The starting design was a nanobody modelled against a bacterial DUF1844 domain-containing protein.

Target: MVEEKMSQSEMQFIQFVSMLSNSAMQHLGKFINPVTGKIEKSLEAAKATIDLLAMFKEKTKNNLTRREEETLNNSLANLQLNYADEAKREEEKPKGETKKSP

Starting nanobody: EVQLVESGGGLVQPGGSLRLSCTASGMNFDNANMGWYRQAPGNQRELAATILVFDIKLYADSVKGRFTISRDKNTVYLQMNSLKPEDTAVYYCHLMVFLALGSYTEYWGQGTQVTVSS

The two are predicted to dock like this:
Amino acid sequence: MVEEKMSQSEMQFIQFVSMLSNSAMQHLGKFINPVTGKIEKSLEAAKATIDLLAMFKEKTKNNLTRREEETLNNSLANLQLNYADEAKREEEKPKGETKKSP
Amino acid sequence: EVQLVESGGGLVQPGGSLRLSCTASGMNFDNANMGWYRQAPGNQRELAATILVFDIKLYADSVKGRFTISRDKNTVYLQMNSLKPEDTAVYYCHLMVFLALGSYTEYWGQGTQVTVSS
């Protein structure tokens, strides 16, 4: 299917995915909060945001443009990898931690 | 104060190339979308290309394969190859900074003219 222009609806969807992705990355400690200028790490909040995006993927199945689908899928994949990395880091965090070989 | 400094427009023959650049200053832009919109006479402003988080690059169908967007920190570039008369427009640097859920701030450059004509 050929799409000549990005509609207002498509732009709003992309902006929405970008907004939640940036929020999740802030809560993963990867981006600063641009309003406070501080790192606001919360793995619980990051996971909630990632789960929200996954729910939107399910609810919008077969109803997305190619650009929308690519953006959402790429964003989710990257967020899930970043979450897993930070979750592993938290598991290993305490000083004197027991080393766990993979 | 956020400031956008654009360069690189001009007159070029069909099939030619131009490279636009836009440098943003005045805050941290790690979490911003940066890109280019264009507006031809008598038309609405439309997205040409943008870079999102995770270096996700989006292009209008009309420019895909011919334009390449890239970013180095606070500078976004648009390499425009195989230019067509239909690409004639004012190109605006666009920055979108996400502040909170449902909240964002946009910044626009002054625009640079690209003219593709024989």

Numbering is sequential along each chain, with no antibody scheme. Every structure and binding verdict here comes from computation, not measurement.

The nanobody lay across the target's helices. In CDR2, Leu52 rested against target Ile14, and Phe54 sat among target Met25, Ser75, Asn78 and Leu79. In CDR1, Asn33 hydrogen-bonded to target Ser18, while Phe98 of CDR3 covered target Ser18, Met19 and Asn22. Framework Asp61 formed salt bridges with target Arg66 and Arg67.

## Variant 1

L52N replaced the leucine lying against target Ile14. The substitution appeared to leave predicted affinity far lower, and no reliable pose emerged. An amide is probably a poor partner for that nonpolar side chain.

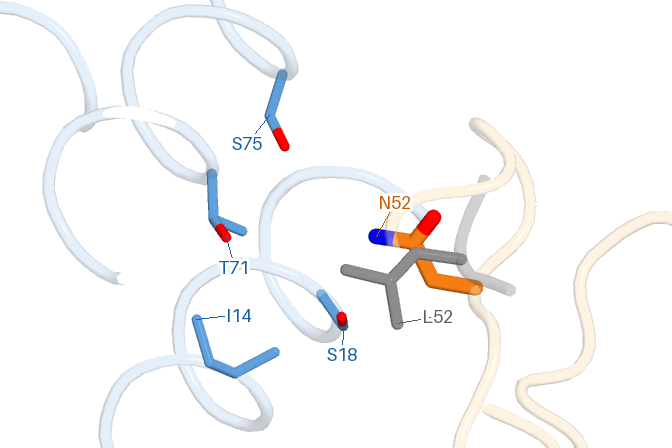
L52N near target Ile14 and Ser18, with the old side chain gray, the new one orange and target residues blue. Only one of the repeated predictions is pictured each time, with dashes for its possible hydrogen bonds; the text follows the consensus of the predictions, so the two can differ.

## Variant 2

L52P/V53L/G102F changed residues touching target Ile14, Phe31 and, faintly, Met19, respectively. One would expect this variant to bind about as tightly as the parent. Pro52 kept Ile14, Leu53 added target Ser21, and Phe102 met target Phe16 and Met19. Binder Asn31 gained a hydrogen bond while binder Asn33 lost one, so gains and losses may have cancelled.

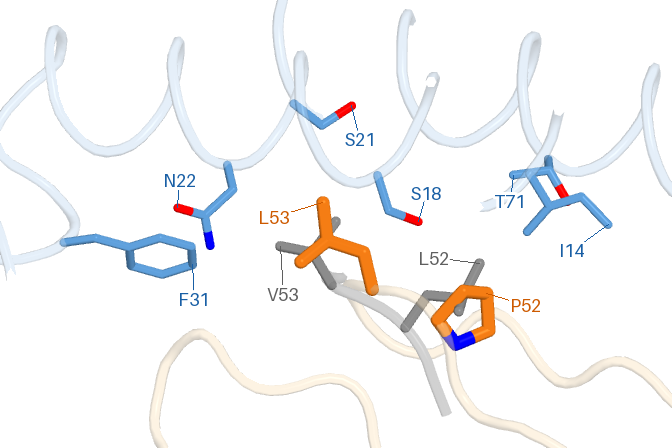
V53L and L52P beside target Ile14, Ser21 and Phe31.

## Variant 3

N31Q/F54E/Y59D/F98Y altered four contacts: with target Asn22 and Phe31, the Met25/Leu79 pocket, Arg67, and the Met19 patch. The model indicated severely impaired binding and could not place the nanobody with confidence. Burying a glutamate in that pocket is a plausible cause, though untested alone.

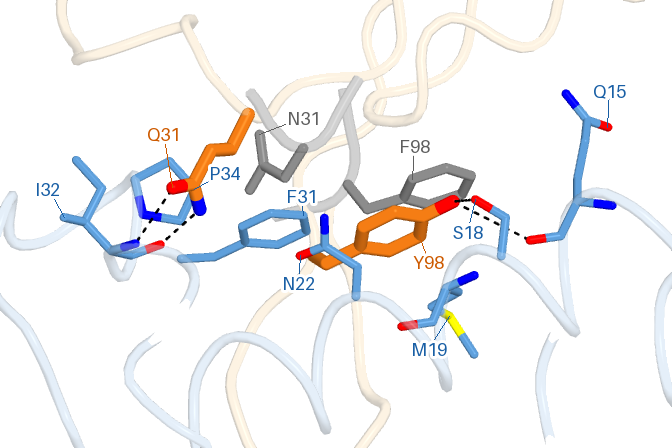
F98Y and N31Q near target Met19, Asn22 and Phe31.

## Variant 4

F54H/Y59W/L101W/G102V changed residues at the same pocket and at target Arg67, Leu20 and Met19. There was reason to expect much weaker binding. No dependable pose was found. The polar histidine or the bulky tryptophans could have been responsible.

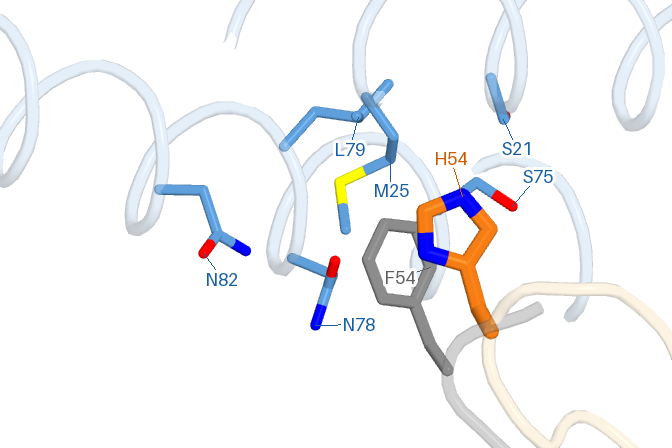
F54H among target Met25, Ser75, Asn78 and Leu79.

## Variant 5

G102R/S103N/Y104G replaced CDR3 residues that only grazed target Met19 or, for Tyr104, Gln15. The predicted binding outcome against the parent was a wash. Arg102 and Asn103 still only brushed Met19, and Gly104 made no lasting contact, suggesting that this stretch contributed little.

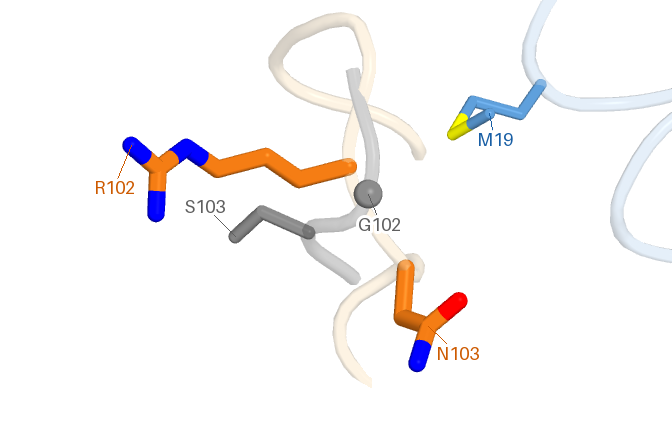
G102R and S103N near target Met19.

## Variant 6

N28R lengthened a CDR1 residue resting on target Ile32. This seemed to leave predicted affinity about where it was. The arginine only skimmed Ile32, so that contact was probably dispensable.

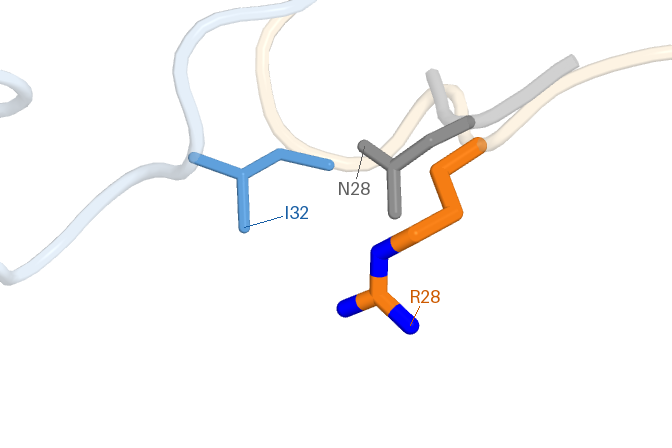
N28R beside target Ile32.

## Variant 7

L99R put a charge where leucine had lightly touched target Pro34 and Val35. One would expect binding much like the parent's. Arg99 also reached target Gln26 and Asn33, but all its contacts were faint, consistent with an exposed position.

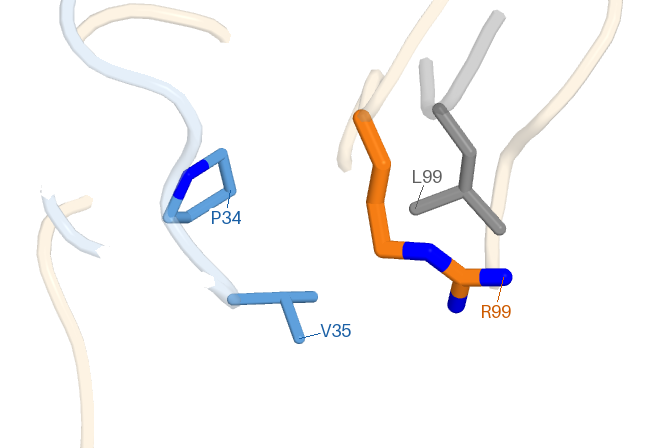
L99R near target Pro34 and Val35.

## Variant 8

L52T shortened the side chain lying against target Ile14. The model reported impaired binding, though less drastically than with asparagine. Thr52 only grazed target Ile14 and Ser18, and a new contact between binder Ile56 and target Thr71 did not compensate. The loss of nonpolar cover over Ile14 likely explains it.

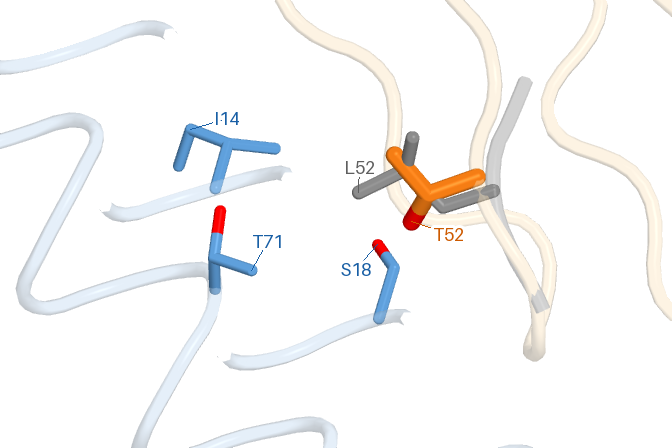
L52T near target Ile14, Ser18 and Thr71.

## Variant 9

F54L removed the ring sitting among target Met25, Ser75, Asn78 and Leu79. There was reason to expect stronger binding, and this became the parent. Leu54 kept all four contacts and, like binder Val53, added target Ser21. Binder Asn31 gained hydrogen bonds to target Asn22 and the Ile32 backbone, although Tyr59 lost its bond to target Arg67. A smaller hydrophobic side chain may have let the loops seat more closely.

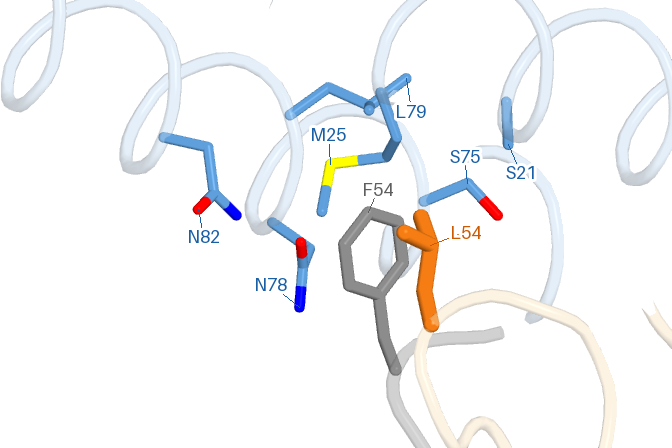
F54L among target Ser21, Met25, Ser75, Asn78 and Leu79.

## Variant 10

N31G/D55G/G102F removed those Asn31 hydrogen bonds, replaced an aspartate with no stable contact, and enlarged the residue near target Met19. The predicted outcome was a gain, and all three were carried forward. Gly31 only brushed target Asn22 and Phe31, Gly55 stayed clear of the target, and Phe102 lay against Met19. Binder Leu52 and Ile56 reached target Thr71, while Phe98 and Tyr104 left target Gln15. The glycines perhaps helped the loops settle, but no substitution can be singled out.

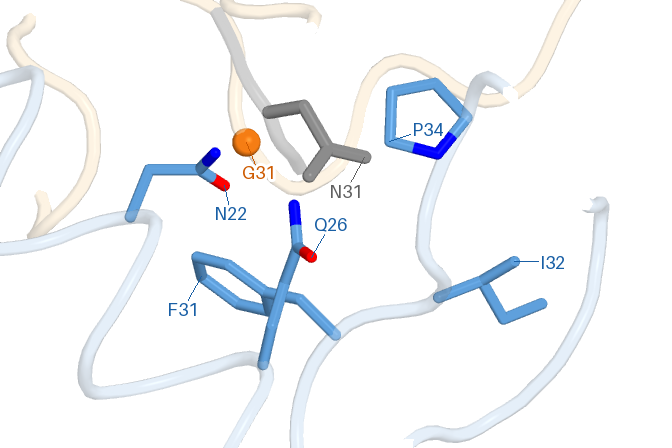
N31G near target Asn22, Phe31 and Ile32.

## Variant 11

G31L/V53S/F98N/F102L changed four residues along target Ser18, Met19, Asn22 and Phe31. Predicted affinity appeared to fall steeply, and the pose shifted. Leu31 and Ser53 hydrogen-bonded to target Asn22, and Asn98 to the Met19 backbone, but Leu102 left Met19 and binder Leu52 lost target Ile14. The new polar bonds probably could not replace the nonpolar packing.

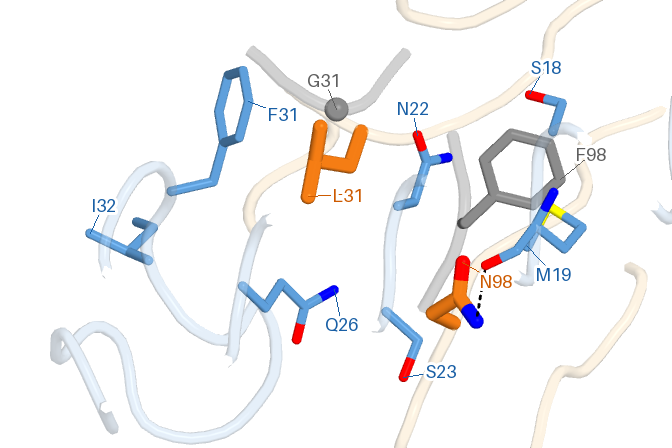
F98N and G31L near target Met19, Asn22, Gln26 and Phe31.

## Variant 12

N33Y replaced the binder's hydrogen-bond partner for target Ser18. One would expect this variant to bind far more weakly than the parent. The tyrosine pressed against target Gln15 and Ser18 and bonded to the Gln15 backbone instead, while binder Val53 lost target Phe31. The ring was likely too large for this site.

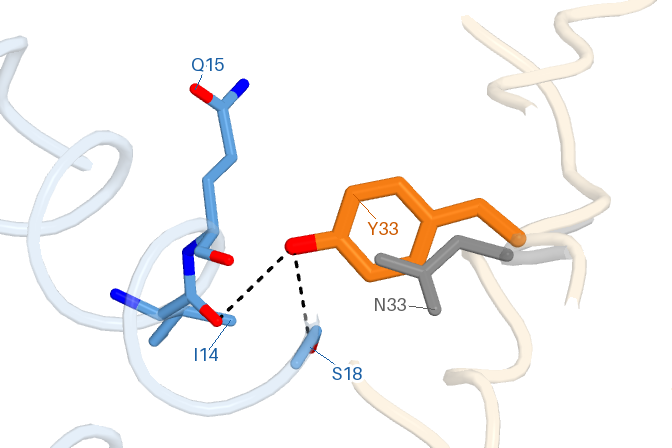
N33Y beside target Ile14, Gln15 and Ser18.

## Variant 13

N28F/D30S/L54Y altered residues near target Ile32, on Phe31 and in the Met25/Leu79 pocket. The model indicated greatly impaired binding. Phe28 made no stable contact, Ser30 kept Phe31, and Tyr54 stayed in the pocket, bonding to the target Ser21 backbone. Contacts elsewhere with target Met19, Arg67 and Thr71 were lost. The bulkier, more polar tyrosine may have displaced the loop, though it was not tested alone.

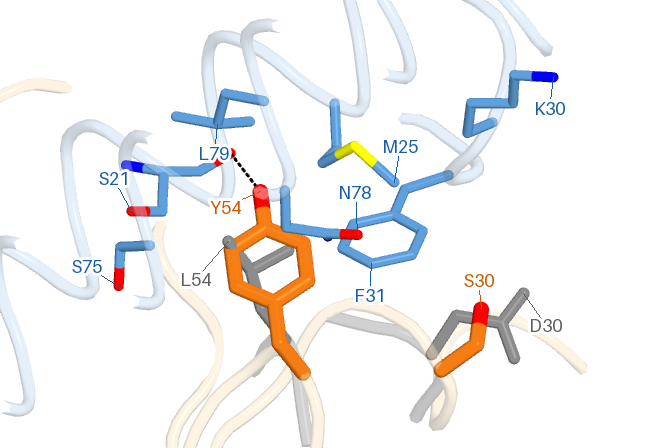
L54Y and D30S near target Ser21, Met25, Phe31 and Leu79.

## Variant 14

N33D/V53L/L58I/L99I made conservative changes to residues touching target Ser18, the Asn22/Phe31 patch, Ile14 and Val35, respectively. There was reason to expect stronger binding, and all four entered the parent. Asp33 kept the Ser18 bond, Leu53 added target Ser21, and Ile58 moved to target Met6. The backbones of Ile99 and Gly31 bonded to target Gln26 and Asn22. Small improvements in fit may have added up, but their shares are unknown.

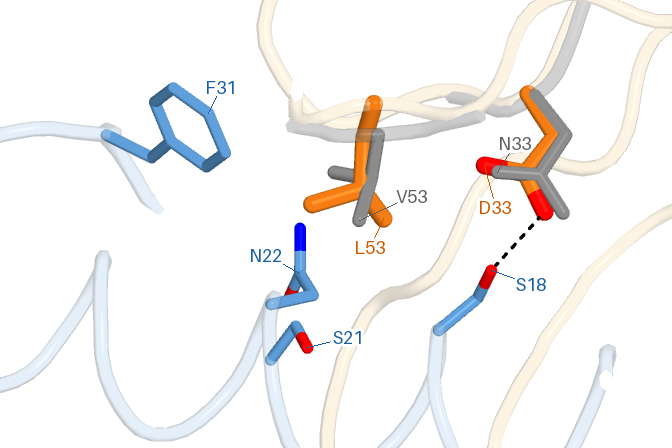
V53L and N33D near target Ser18, Ser21, Asn22 and Phe31.

## Variant 15

L52Y/M96N/F98Q replaced hydrophobic residues on target Ile14, Gln15 and the Met19 patch. The predicted outcome was a heavy loss, with no trustworthy pose. Crowding at position 52 and reduced nonpolar surface in CDR3 were both plausible causes.

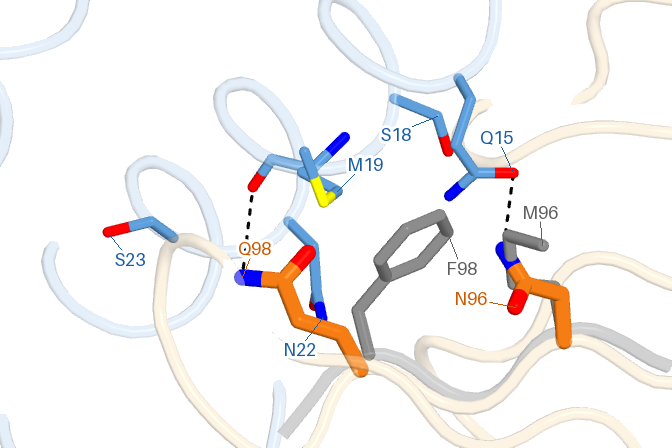
F98Q and M96N near target Gln15, Ser18, Met19 and Asn22.

## Variant 16

Y59F removed the hydroxyl from a residue whose backbone bonded to target Arg67. This seemed to leave predicted affinity essentially unchanged. The bond survived, presumably because it never needed the hydroxyl, and the parent was retained.

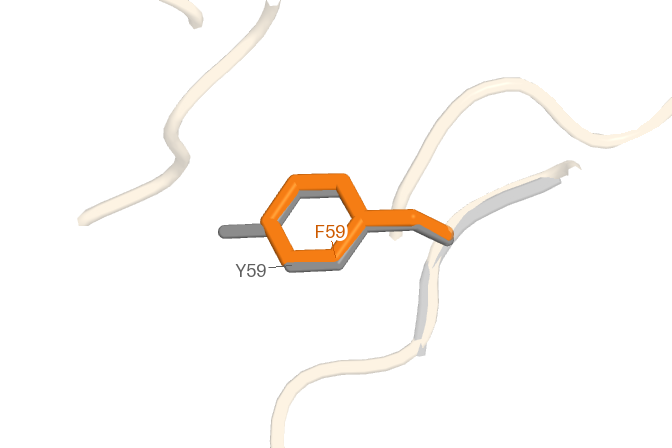
Y59F, with no target residue close enough to be drawn.

## What the target wants

The best design was variant 14, carrying N31G/N33D/V53L/F54L/D55G/L58I/L99I/G102F. It had a confidently modelled interface and was predicted to bind far better than the start.

Final nanobody: EVQLVESGGGLVQPGGSLRLSCTASGMNFDGADMGWYRQAPGNQRELAATILLLGIKIYADSVKGRFTISRDKNTVYLQMNSLKPEDTAVYYCHLMVFIALFSYTEYWGQGTQVTVSS

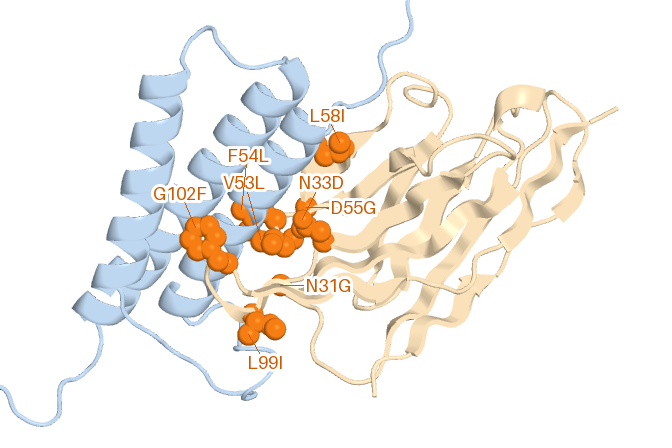
The final complex, with the target pale blue, the binder pale orange and side chains that differ from the start as orange spheres.

The predictions favor a nonpolar CDR2, with leucine at binder position 52 against target Ile14, valine or leucine at 53 by target Phe31, and leucine over phenylalanine at 54 in the Met25/Leu79 pocket. They favor a small hydrogen-bonding side chain, aspartate or asparagine, at 33 facing target Ser18. They also support keeping Phe98 over target Met19, although it was only ever replaced alongside other residues. Binder positions 28, 99 and 102 to 104 appeared tolerant, as did the loss of the Tyr59 hydroxyl.

The clearest things to avoid are small polar residues at 52 and a large ring at 33. Polar replacements at 54 and 98 also look unfavorable, on the weaker evidence of combined substitutions, and extra hydrogen bonds did not appear to make up for lost packing.